Side-chain replacements in an antibody Fv designed against FliS

An arginine projecting from a helix, with valine, leucine and phenylalanine close by, marked the centre of the modelled binding site on FliS, the flagellar secretion chaperone of Salmonella typhimurium. All structures and all effects of sequence changes were computed, and none was measured.

Target sequence: MYTASGIKAYAQVSVESAVMSASPHQLIEMLFDGANSALVRARLFLEQGDVVAKGEALSKAINIIDNGLKAGLDQEKGGEIATNLSELYDYMIRRLLQANLRNDAQAIEEVEGLLSNIAEAWKQISPKASFQESR

Starting Fv: VH: EVQLVESGGGLVQPGGSLKLSCAASGFTFSSSGMNWVRQAPGKGLEWVARIRVVNGKIDTYYADSVKDRFTISRDDSKNTAYLQMNNLKTEDTAVYYCARSEKEYDLVPDYWGQGTLVTVSS VL: QTVVTQEPSLTVSPGGTVTLTCGSSTGAVGGRYLVNWVQQKPGQAPRGLIGSTIDRLSGTPARFSGSLLGGKAALTLSGVQPEDEAEYYCLLIGVSYSVFGGGTKLTVL

Predicted complex (target, then binder):
Amino acid sequence: MYTASGIKAYAQVSVESAVMSASPHQLIEMLFDGANSALVRARLFLEQGDVVAKGEALSKAINIIDNGLKAGLDQEKGGEIATNLSELYDYMIRRLLQANLRNDAQAIEEVEGLLSNIAEAWKQISPKASFQESR
Amino acid sequence: EVQLVESGGGLVQPGGSLKLSCAASGFTFSSSGMNWVRQAPGKGLEWVARIRVVNGKIDTYYADSVKDRFTISRDDSKNTAYLQMNNLKTEDTAVYYCARSEKEYDLVPDYWGQGTLVTVSS
Amino acid sequence: QTVVTQEPSLTVSPGGTVTLTCGSSTGAVGGRYLVNWVQQKPGQAPRGLIGSTIDRLSGTPARFSGSLLGGKAALTLSGVQPEDEAEYYCLLIGVSYSVFGGGTKLTVL
């Protein structure tokens, strides 16, 4: 799962004072929304032929996944779920690096789909279960 | 200070033409996208056109309602964007705003001018 | 053609919380569009408020937050102030076009 302190620290660097009032569960929802938005932005700019803006957008998505979602995982208490998510985030990062190099819109869409699935599962989980209970 | 000043509005008969200007200052105009957005009296906002420079090429985009009648252009040496409006119709009556877009803000029109009124009426 | 739907009007008390929504006729907004919010106070020119779904533009107060909610975009105002009385437009930016919603008139009473 995720540590509340790690997620809050990353979100404060990336997002302003709405972070200060949000619950830990809400902060992770914001990271998913931010990463999704960056991926859509990368695809839109790639389709417009703006490869510089596409690269900047992919770099933002990778940063959110790596330094927000992955780095925020509770390796100590998250068990196998945290390990599996860490590996899945690593796959997403590699896939996006390849997409950036090759200008591959389909690879971006693949990661959007994976991220959406994780985000939907997160939004269905009770806020107390996600941070206070081993699962 | 970012400033955008529209001009060229006025009264015109249906079928007529007008050219709007948007004089910009306070930012690097050549690296910014520009938009025209209109607001009919008592109504909401309607996006009209956008112009960007991508890889040294001009990219233009238009709403379906104005496609083939309106032309957006820019002169980076004068920090000015233009909207050439041809074959005007009464439904084109609106306040016309220009607004800039920056890539760092996902092309959202962040700073807007005060608008210029175009009235299409006999 | 894409139709963008917003609540026509909402009312909130000062200090209250309100959420405005923005939906698209073509399906979920978060997978197809850059989602943006624009504010227009009475008698004034519009101003950009939120870009990229969640990013506050310079000068946007922290009480404004953007998110995705059930396939729609959402703008939440927490601790609403009297000066927040305005029309709020969502703007969906696609590959070749942009579309404003009809706008939500927010009344602060």
């Amino acid at each position: 799962m995720y540590t509340a302190s790690g997620i809050k620290a990353y979100a404060q660097v990336s997002v302003e004072s709405a972070v200060m009032s949000a619950s830990p569960h809400q902060l992770i929802e914001m990271l998913f929304d931010g990463a999704n938005s960056a991926l859509v932005r990368a695809r839109l700019f790639l389709e417009q032929g703006d490869v510089v803006a596409k690269g900047e957008a992919l770099s933002k998505a990778i940063n959110i996944i790596d330094n927000g979602l992955k780095a925020g995982l509770d390796q100590e208490k998250g068990g196998e779920i945290a390990t599996n998510l860490s590996e899945l985030y690593d796959y997403m990062i590699r896939r996006l690096l390849q997409a950036n190099l090759r200008n591959d819109a389909q690879a971006i869409e693949e990661v959007e789909g994976l991220l959406s699935n994780i985000a939907e599962a997160w939004k269905q989980i009770s806020p107390k279960a996600s941070f206070q209970e081993s699962r | 200070e970012v400033q955008l000043v529209e001009s060229g509005g006025g009264l015109v008969q249906p079928g007529g033409s007008l050219k709007l200007s948007c004089a910009a200052s306070g930012f690097t105009f050549s690296s910014s996208g520009m938009n025209w957005v209109r607001q009919a009296p008592g109504k909401g906002l309607e996006w009209v056109a956008r112009i960007r420079v991508v890889n040294g090429k001009i990219d233009t985009y238009y709403a379906d309602s104005v496609k083939d009648r309106f032309t957006i252009s820019r002169d980076d040496s004068k920090n000015t964007a233009y909207l050439q409006m041809n074959n005007l119709k009464t439904e084109d009556t609106a306040v016309y705003y220009c607004a800039r877009s920056e890539k760092e803000y996902d092309l959202v029109p962040d700073y807007w001018g005060q608008g210029t009124l175009v009235t299409v009426s006999s | 053609q894409t139709v963008v739907t917003q609540e026509p009007s909402l009312t909130v008390s000062p200090g209250g919380t309100v959420t405005l929504t923005c939906g698209s006729s073509t399906g979920a907004v978060g997978g197809r569009y850059l989602v943006n919010w624009v504010q227009q106070k009475p008698g004034q020119a519009p101003r950009g408020l939120i870009g990229s779904t969640i990013d506050r533009l310079s000068g946007t107060p922290a009480r404004f937050s953007g998110s995705l909610l059930g396939g729609k975009a959402a703008l939440t105002l927490s601790g609403v102030q009297p000066e927040d009385e305005a029309e709020y437009y969502c703007l969906l930016i696609g590959v070749s076009y942009s579309v404003f919603g009809g706008g939500t008139k927010l009344t602060v009473l």

Antibody residues carry the prefix HC (heavy chain) or LC (light chain), and unprefixed residues belong to FliS. Numbering runs sequentially along each chain and follows no antibody convention.

In the starting model the central arginine, Arg41, formed a salt bridge with HC Asp106 and lay against LC Leu34. CDR-H2 met the end of the helix and the loop beyond it, from Gln48 to Asp50, while the light chain followed the helix back to Asp33. Each candidate was made from the best design at that point, called the template, and compared with it.

The first candidate combined HC Val108Asp in CDR-H3 with LC Val95Ala in CDR-L3. HC Val108 had no stable contact, whereas LC Val95 rested on Glu47 and hydrogen-bonded through its backbone to Gln48. The pair improved predicted binding and became the template. LC Ala95 kept the valine's contacts, and HC Asp108 just reached Arg41, with which it formed a salt bridge in later models. Charge complementarity plausibly helped, although neither replacement was tested alone.

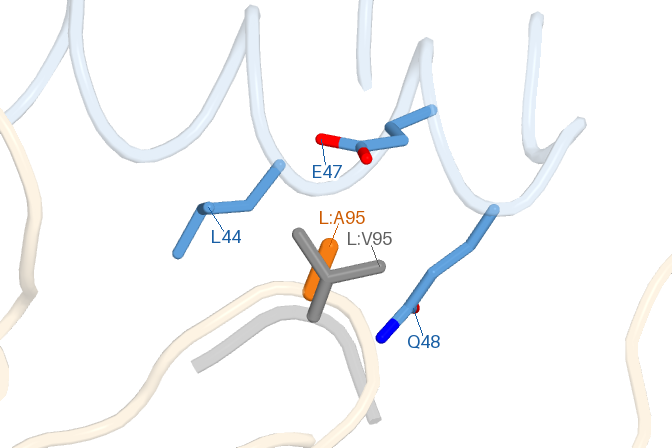
LC Val95Ala beside Leu44, Glu47 and Gln48, with the old side chain gray, the new one orange and target residues blue. Each close-up shows one of several predicted models, with close polar atoms joined by dashes; a bond that most other predictions lack is treated as absent in the text.

The next candidate carried HC Gly33Ala and LC Gly30Ile/Ile54Val. HC Gly33 in CDR-H1 had no lasting contact, the backbone of LC Gly30 in CDR-L1 hydrogen-bonded to Asn36, and LC Ile54 in CDR-L2 lay against Asp33. Here the replacements raised predicted binding slightly and were carried forward. LC Ile30 traded the hydrogen bond for packing against Asn36, LC Val54 stayed on Asp33, and HC Ala33 found no partner. The small gain could not be assigned to any one change.

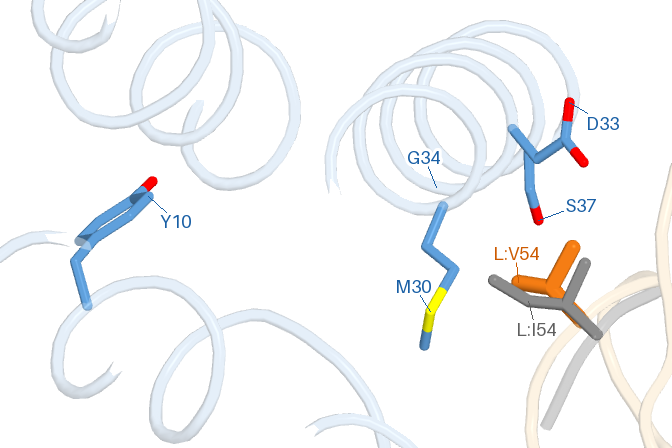
LC Ile54Val beside Asp33, Gly34 and Ser37.

LC Ile30Ser/Gly31Ser replaced the isoleucine on Asn36 and the adjacent glycine, whose backbone hydrogen-bonded to Arg43. The predicted effect was much weaker binding, and the template was retained. The Fv could no longer be placed reliably on FliS, so no contacts were available to explain the loss.

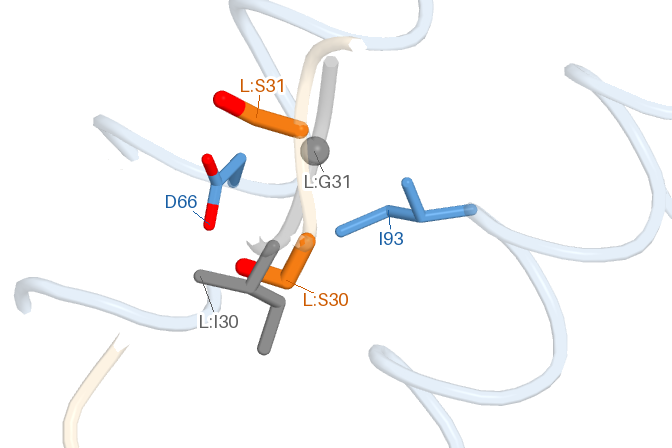
LC Ile30Ser/Gly31Ser near Asp66 and Ile93, with the old binder superimposed on the new pose.

LC Ile30Ser/Gly31Ser was then combined with HC Thr28Ser, at a CDR-H1 position without a stable contact. With this combination, modelled binding to the target got far worse, and the template stood. The pose was again uncertain, and the shared serine pair was the likely cause.

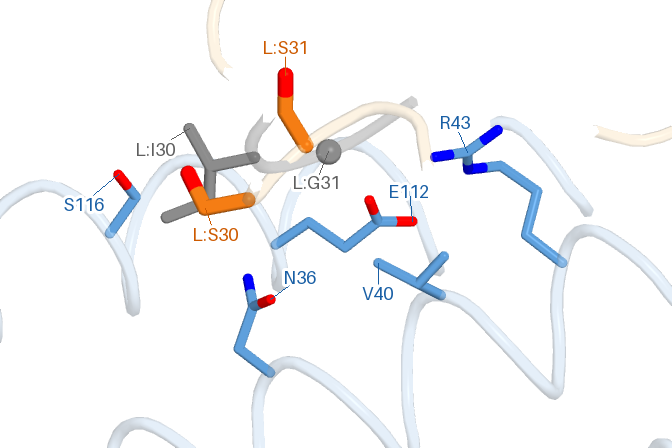
LC Ile30Ser/Gly31Ser near Asn36, Val40 and Arg43.

LC Leu34Thr shortened a CDR-L1 side chain that lay across Val40, Arg41 and Leu44. Relative to the template, it was predicted to bind worse and was set aside. The threonine still reached Arg41 and Leu44 but no longer Val40. Reduced hydrophobic cover of the helix may have outweighed new contacts elsewhere, such as LC Ser52 against Arg41.

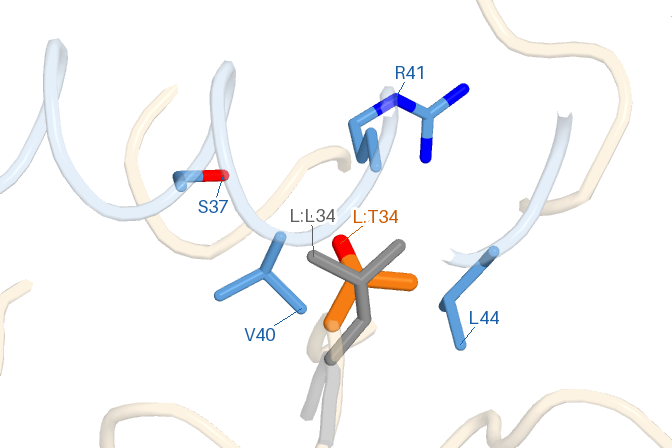
LC Leu34Thr beside Ser37, Val40, Arg41 and Leu44.

LC Ile30Thr put a smaller, polar residue in place of the isoleucine resting on Asn36. It weakened predicted binding and was not kept. A backbone hydrogen bond to Asn36 replaced the packing, suggesting that a short side chain served less well here. HC Glu104 also came close to the like-charged Glu56, a possible further cost.

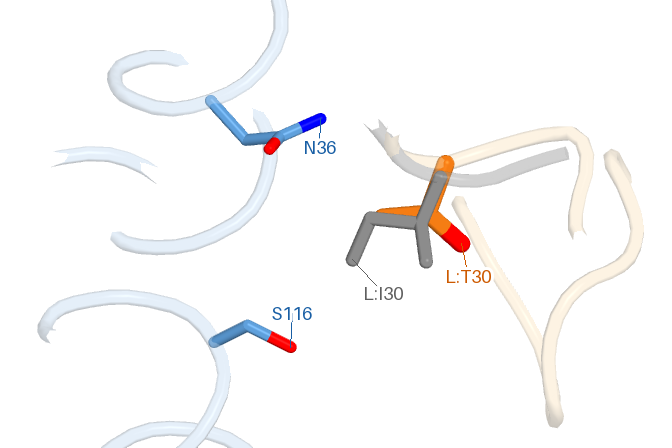
LC Ile30Thr beside Asn36 and Ser116.

HC Tyr105Lys and LC Gly31Asp altered a CDR-H3 tyrosine that touched Ala53 and the glycine bonded to Arg43. Here the replacements lowered computed binding, and both were dropped. LC Asp31 kept the backbone bond, but HC Lys105 only grazed Arg41, and the salt bridge between HC Asp108 and Arg41 disappeared. A positive charge beside the arginine may have been unfavorable, though its effect was not isolated.

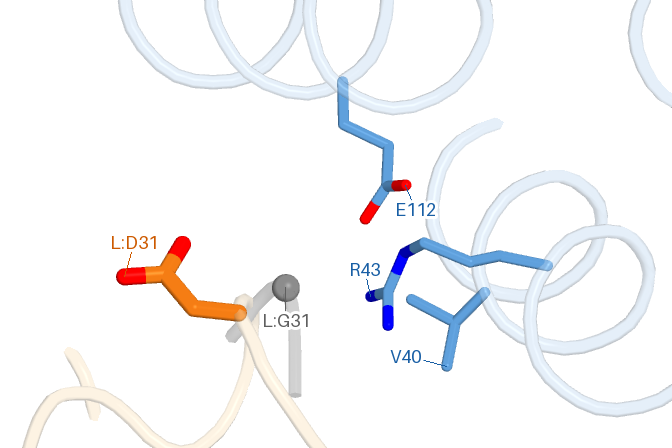
LC Gly31Asp beside Val40, Arg43 and Glu112.

HC Asp59Thr removed a CDR-H2 charge in marginal contact with Gln48. Expected binding became neither appreciably stronger nor weaker, and the template was unchanged. The threonine made no stable contact. A hydrogen bond from HC Tyr61 to Gln48 appeared while bonds to Arg41 were lost, so the shifts may have offset one another.

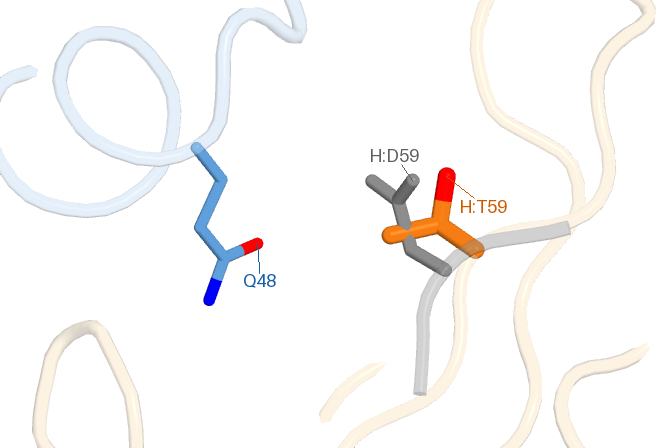
HC Asp59Thr beside Gln48.

LC Thr53Ser trimmed a methyl group from a CDR-L2 residue that brushed Ser37. With this replacement, predicted binding stayed about where it was, and the threonine was retained. Serine touched Ser37 just as lightly, which suggested that the methyl group contributed little.

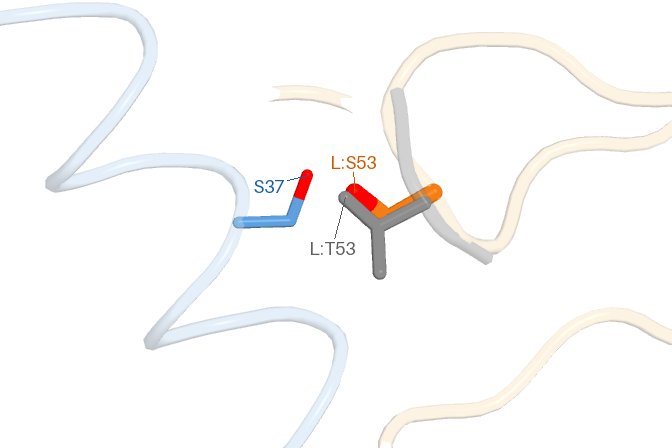
LC Thr53Ser beside Ser37.

LC Ile30Gln exchanged the isoleucine on Asn36 for a long polar side chain. Relative to the template, it was predicted to bind about equally and was not adopted. The glutamine reached Ser116 and hydrogen-bonded to it, perhaps compensating for the lost packing in a way that the shorter threonine could not.

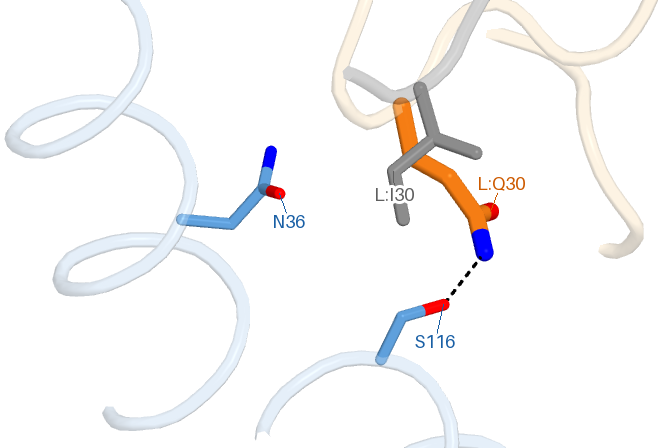
LC Ile30Gln beside Asn36 and Ser116.

LC Gly31Ser, on its own, added a small side chain where the backbone bonded to Arg43. It improved predicted binding slightly and entered the template. The bond persisted, and the only new feature, LC Arg32 approaching the like-charged Arg43, did not explain the gain. Serine may have restrained the loop more than glycine did. The result implicated LC Ile30Ser, alone or through the pairing, in the earlier double-serine losses.

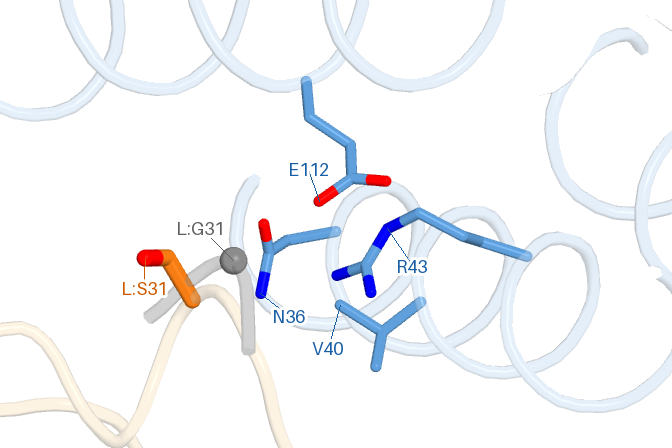
LC Gly31Ser beside Asn36, Val40, Arg43 and Glu112.

LC Leu34Thr was then made in this template, where the leucine covered Ser37, Val40, Arg41 and Leu44. Here it raised predicted binding and was carried forward. The threonine kept hold of Val40 and Arg41 and now also hydrogen-bonded to Arg41, while LC Arg32 no longer crowded Arg43. The only sequence difference from its earlier test was LC Ser31, which may have set the loop so that the threonine hydroxyl could engage the arginine.

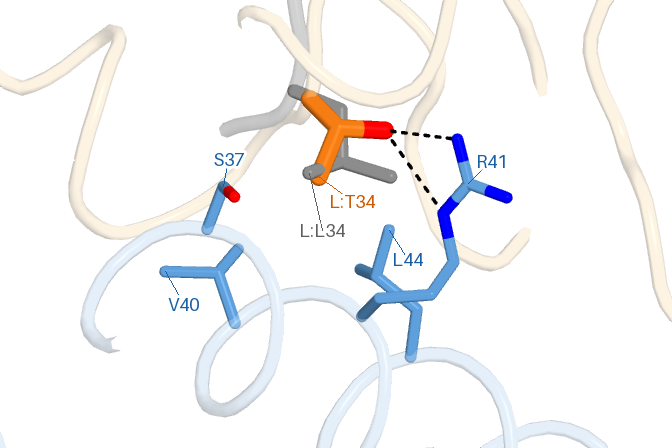
LC Leu34Thr beside Ser37, Val40, Arg41 and Leu44.

HC Leu107Val and LC Thr34Tyr changed the CDR-H3 leucine lying on Arg41 and Phe45 and the threonine bonded to Arg41. The computed effect was much weaker binding, and neither was kept. HC Val107 lost stable contact, and LC Tyr34 lay on Arg41 and Leu44 without the hydrogen bond. The HC Asp108 salt bridge and bonds to Arg43 and Gly49 also vanished. Shrinking one central side chain while enlarging another probably disturbed the whole fit.

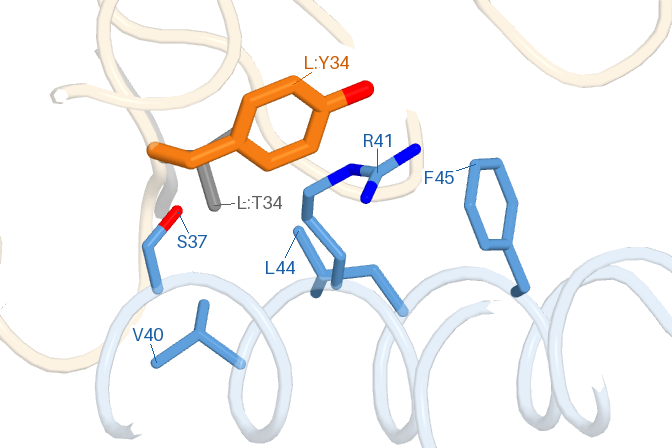
LC Thr34Tyr beside Val40, Arg41, Leu44 and Phe45.

LC Ser31Trp placed a large aromatic ring at the position bonded to Arg43. With tryptophan, modelled binding got worse, so serine stayed. The backbone bond survived, and the new residue packed against Glu112, Gly113 and Ser116. These added contacts did not account for the decline, although the bulk may have strained the loop.

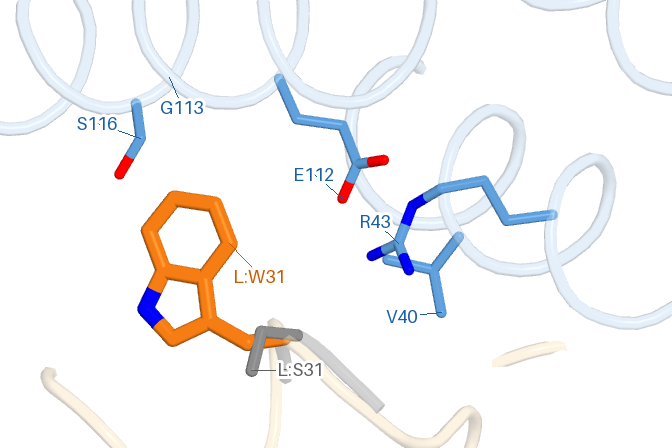
LC Ser31Trp beside Arg43, Glu112, Gly113 and Ser116.

HC Asp108Tyr and LC Ser31Asp replaced the salt-bridge partner of Arg41 and the serine bonded to Arg43. Relative to the template, this candidate was predicted to bind far worse and was discarded. No dependable pose emerged. Loss of the charge pair was a plausible cause, but LC Asp31 had appeared in an earlier unfavorable candidate and could have contributed.

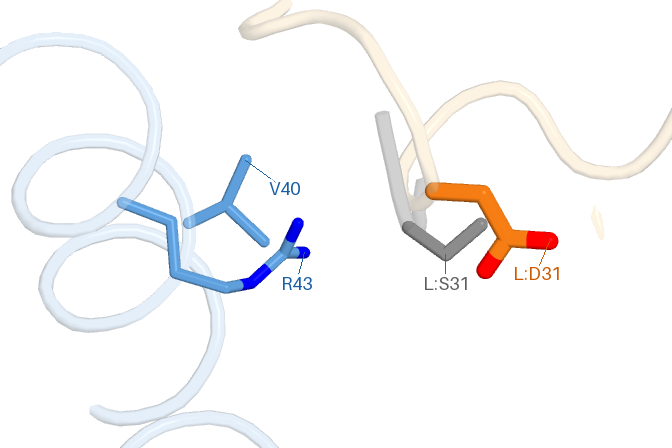
LC Ser31Asp near Val40 and Arg43.

HC Asn55Leu/Lys103Ile changed a CDR-H2 asparagine that hydrogen-bonded to the Gly49 backbone and a CDR-H3 lysine with no lasting contact. The pair greatly weakened predicted binding and was rejected. HC Leu55 only skimmed Gly49, Val51 and Val52, and HC Ile103 remained unengaged. A leucine side chain cannot supply the amide's hydrogen bond, which offered the simplest explanation, although an indirect effect of HC Ile103 was not excluded.

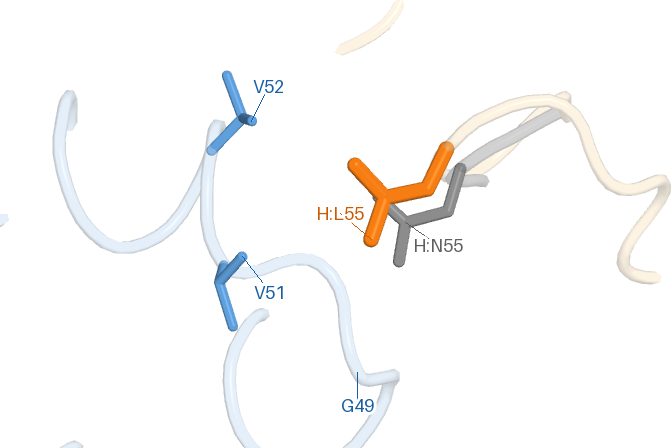
HC Asn55Leu beside Gly49, Val51 and Val52.

LC Ser31Thr/Thr34Leu added a methyl group to the serine bonded to Arg43 and restored leucine where threonine met Val40 and Arg41. The expected effect was slightly weaker binding, and the template held. LC Thr31 lost the Arg43 bond and only brushed Asn36 and Val40, while LC Leu34 packed broadly without hydrogen-bonding. New bonds from HC Tyr105 and HC Asp106 to Arg41 may have softened the loss.

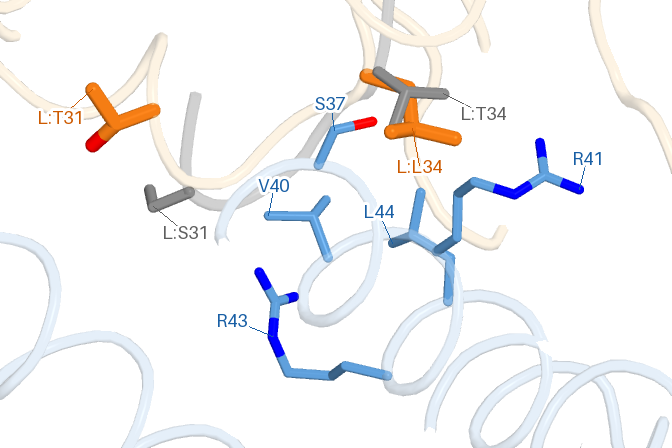
LC Ser31Thr/Thr34Leu beside Val40, Arg41, Arg43 and Leu44.

LC Ile30Phe/Ser31Gly/Ala95Val altered the isoleucine, by then in light contact with Asn36 and Val40, the serine bonded to Arg43, and the alanine at Glu47 and Gln48. With these replacements, predicted binding got far worse, and none was retained. LC Phe30 packed against Asn36, Leu115, Ser116 and Ala119, and the LC Gly31 backbone bonded to Asn36 and Arg43. However, LC Val95 lacked the Gln48 bond, and LC Thr34 lost its Val40 contact and Arg41 bond. Packing at the edge may have come at the expense of the centre, but the individual effects were unresolved.

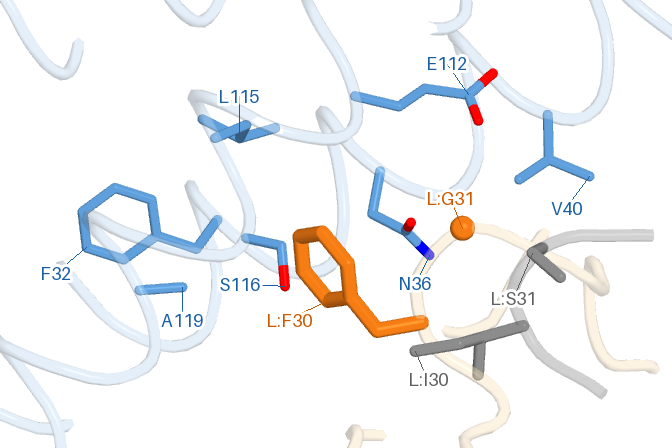
LC Ile30Phe/Ser31Gly beside Asn36, Leu115, Ser116 and Ala119.

The best design overall carried HC Gly33Ala/Val108Asp and LC Gly30Ile/Gly31Ser/Leu34Thr/Ile54Val/Val95Ala. It was predicted to bind far better than the starting Fv, and its interface was modelled with confidence.

Final Fv: VH: EVQLVESGGGLVQPGGSLKLSCAASGFTFSSSAMNWVRQAPGKGLEWVARIRVVNGKIDTYYADSVKDRFTISRDDSKNTAYLQMNNLKTEDTAVYYCARSEKEYDLDPDYWGQGTLVTVSS VL: QTVVTQEPSLTVSPGGTVTLTCGSSTGAVISRYTVNWVQQKPGQAPRGLIGSTVDRLSGTPARFSGSLLGGKAALTLSGVQPEDEAEYYCLLIGASYSVFGGGTKLTVL

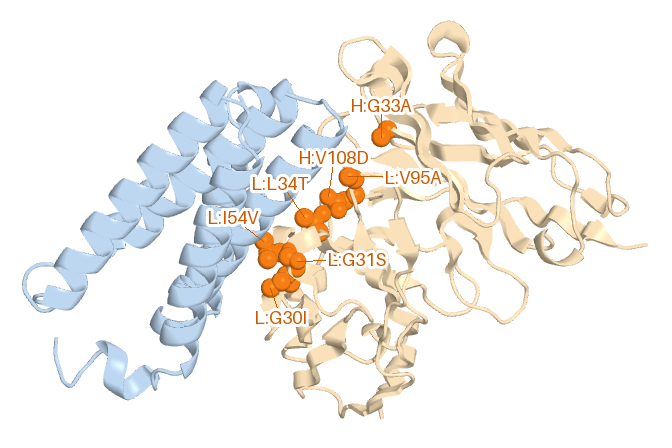
The whole final complex, with FliS pale blue, the Fv pale orange and side chains that differ from the start as orange spheres.

Taken together, the predictions favored a binder that surrounded Arg41 with a carboxylate at HC 108, a leucine at HC 107 that also reached Phe45, and a hydrogen-bonding threonine at LC 34. That threonine was preferred with serine at LC 31, whose backbone held Arg43, but not with glycine there. At one end of the site, HC Arg52 engaged Phe45, Gln48 and Asp50, HC Val54 lay on Asp50, the HC Asn55 amide bonded to Gly49, and the small LC Ala95 fitted against Glu47 and Gln48. At the other, LC Val54 and framework LC Leu68 covered Asp33, LC Ser52 bonded to Ser37, and LC Asp55 paired with Lys60. Several of these supporting positions were never varied.

At LC 30 the predictions favored isoleucine or glutamine over short hydroxyl side chains. They disfavored tryptophan at LC 31, and also combinations that put aromatic bulk at LC 30 or LC 34, placed aspartate at LC 31 or lysine beside Arg41, shortened HC Leu107, or removed the polar groups of HC Asn55 or HC Asp108. Extra packing around Ser116 brought no predicted benefit, and the favored design kept a compact CDR-L1 with its hydrogen bonds to the central helix intact.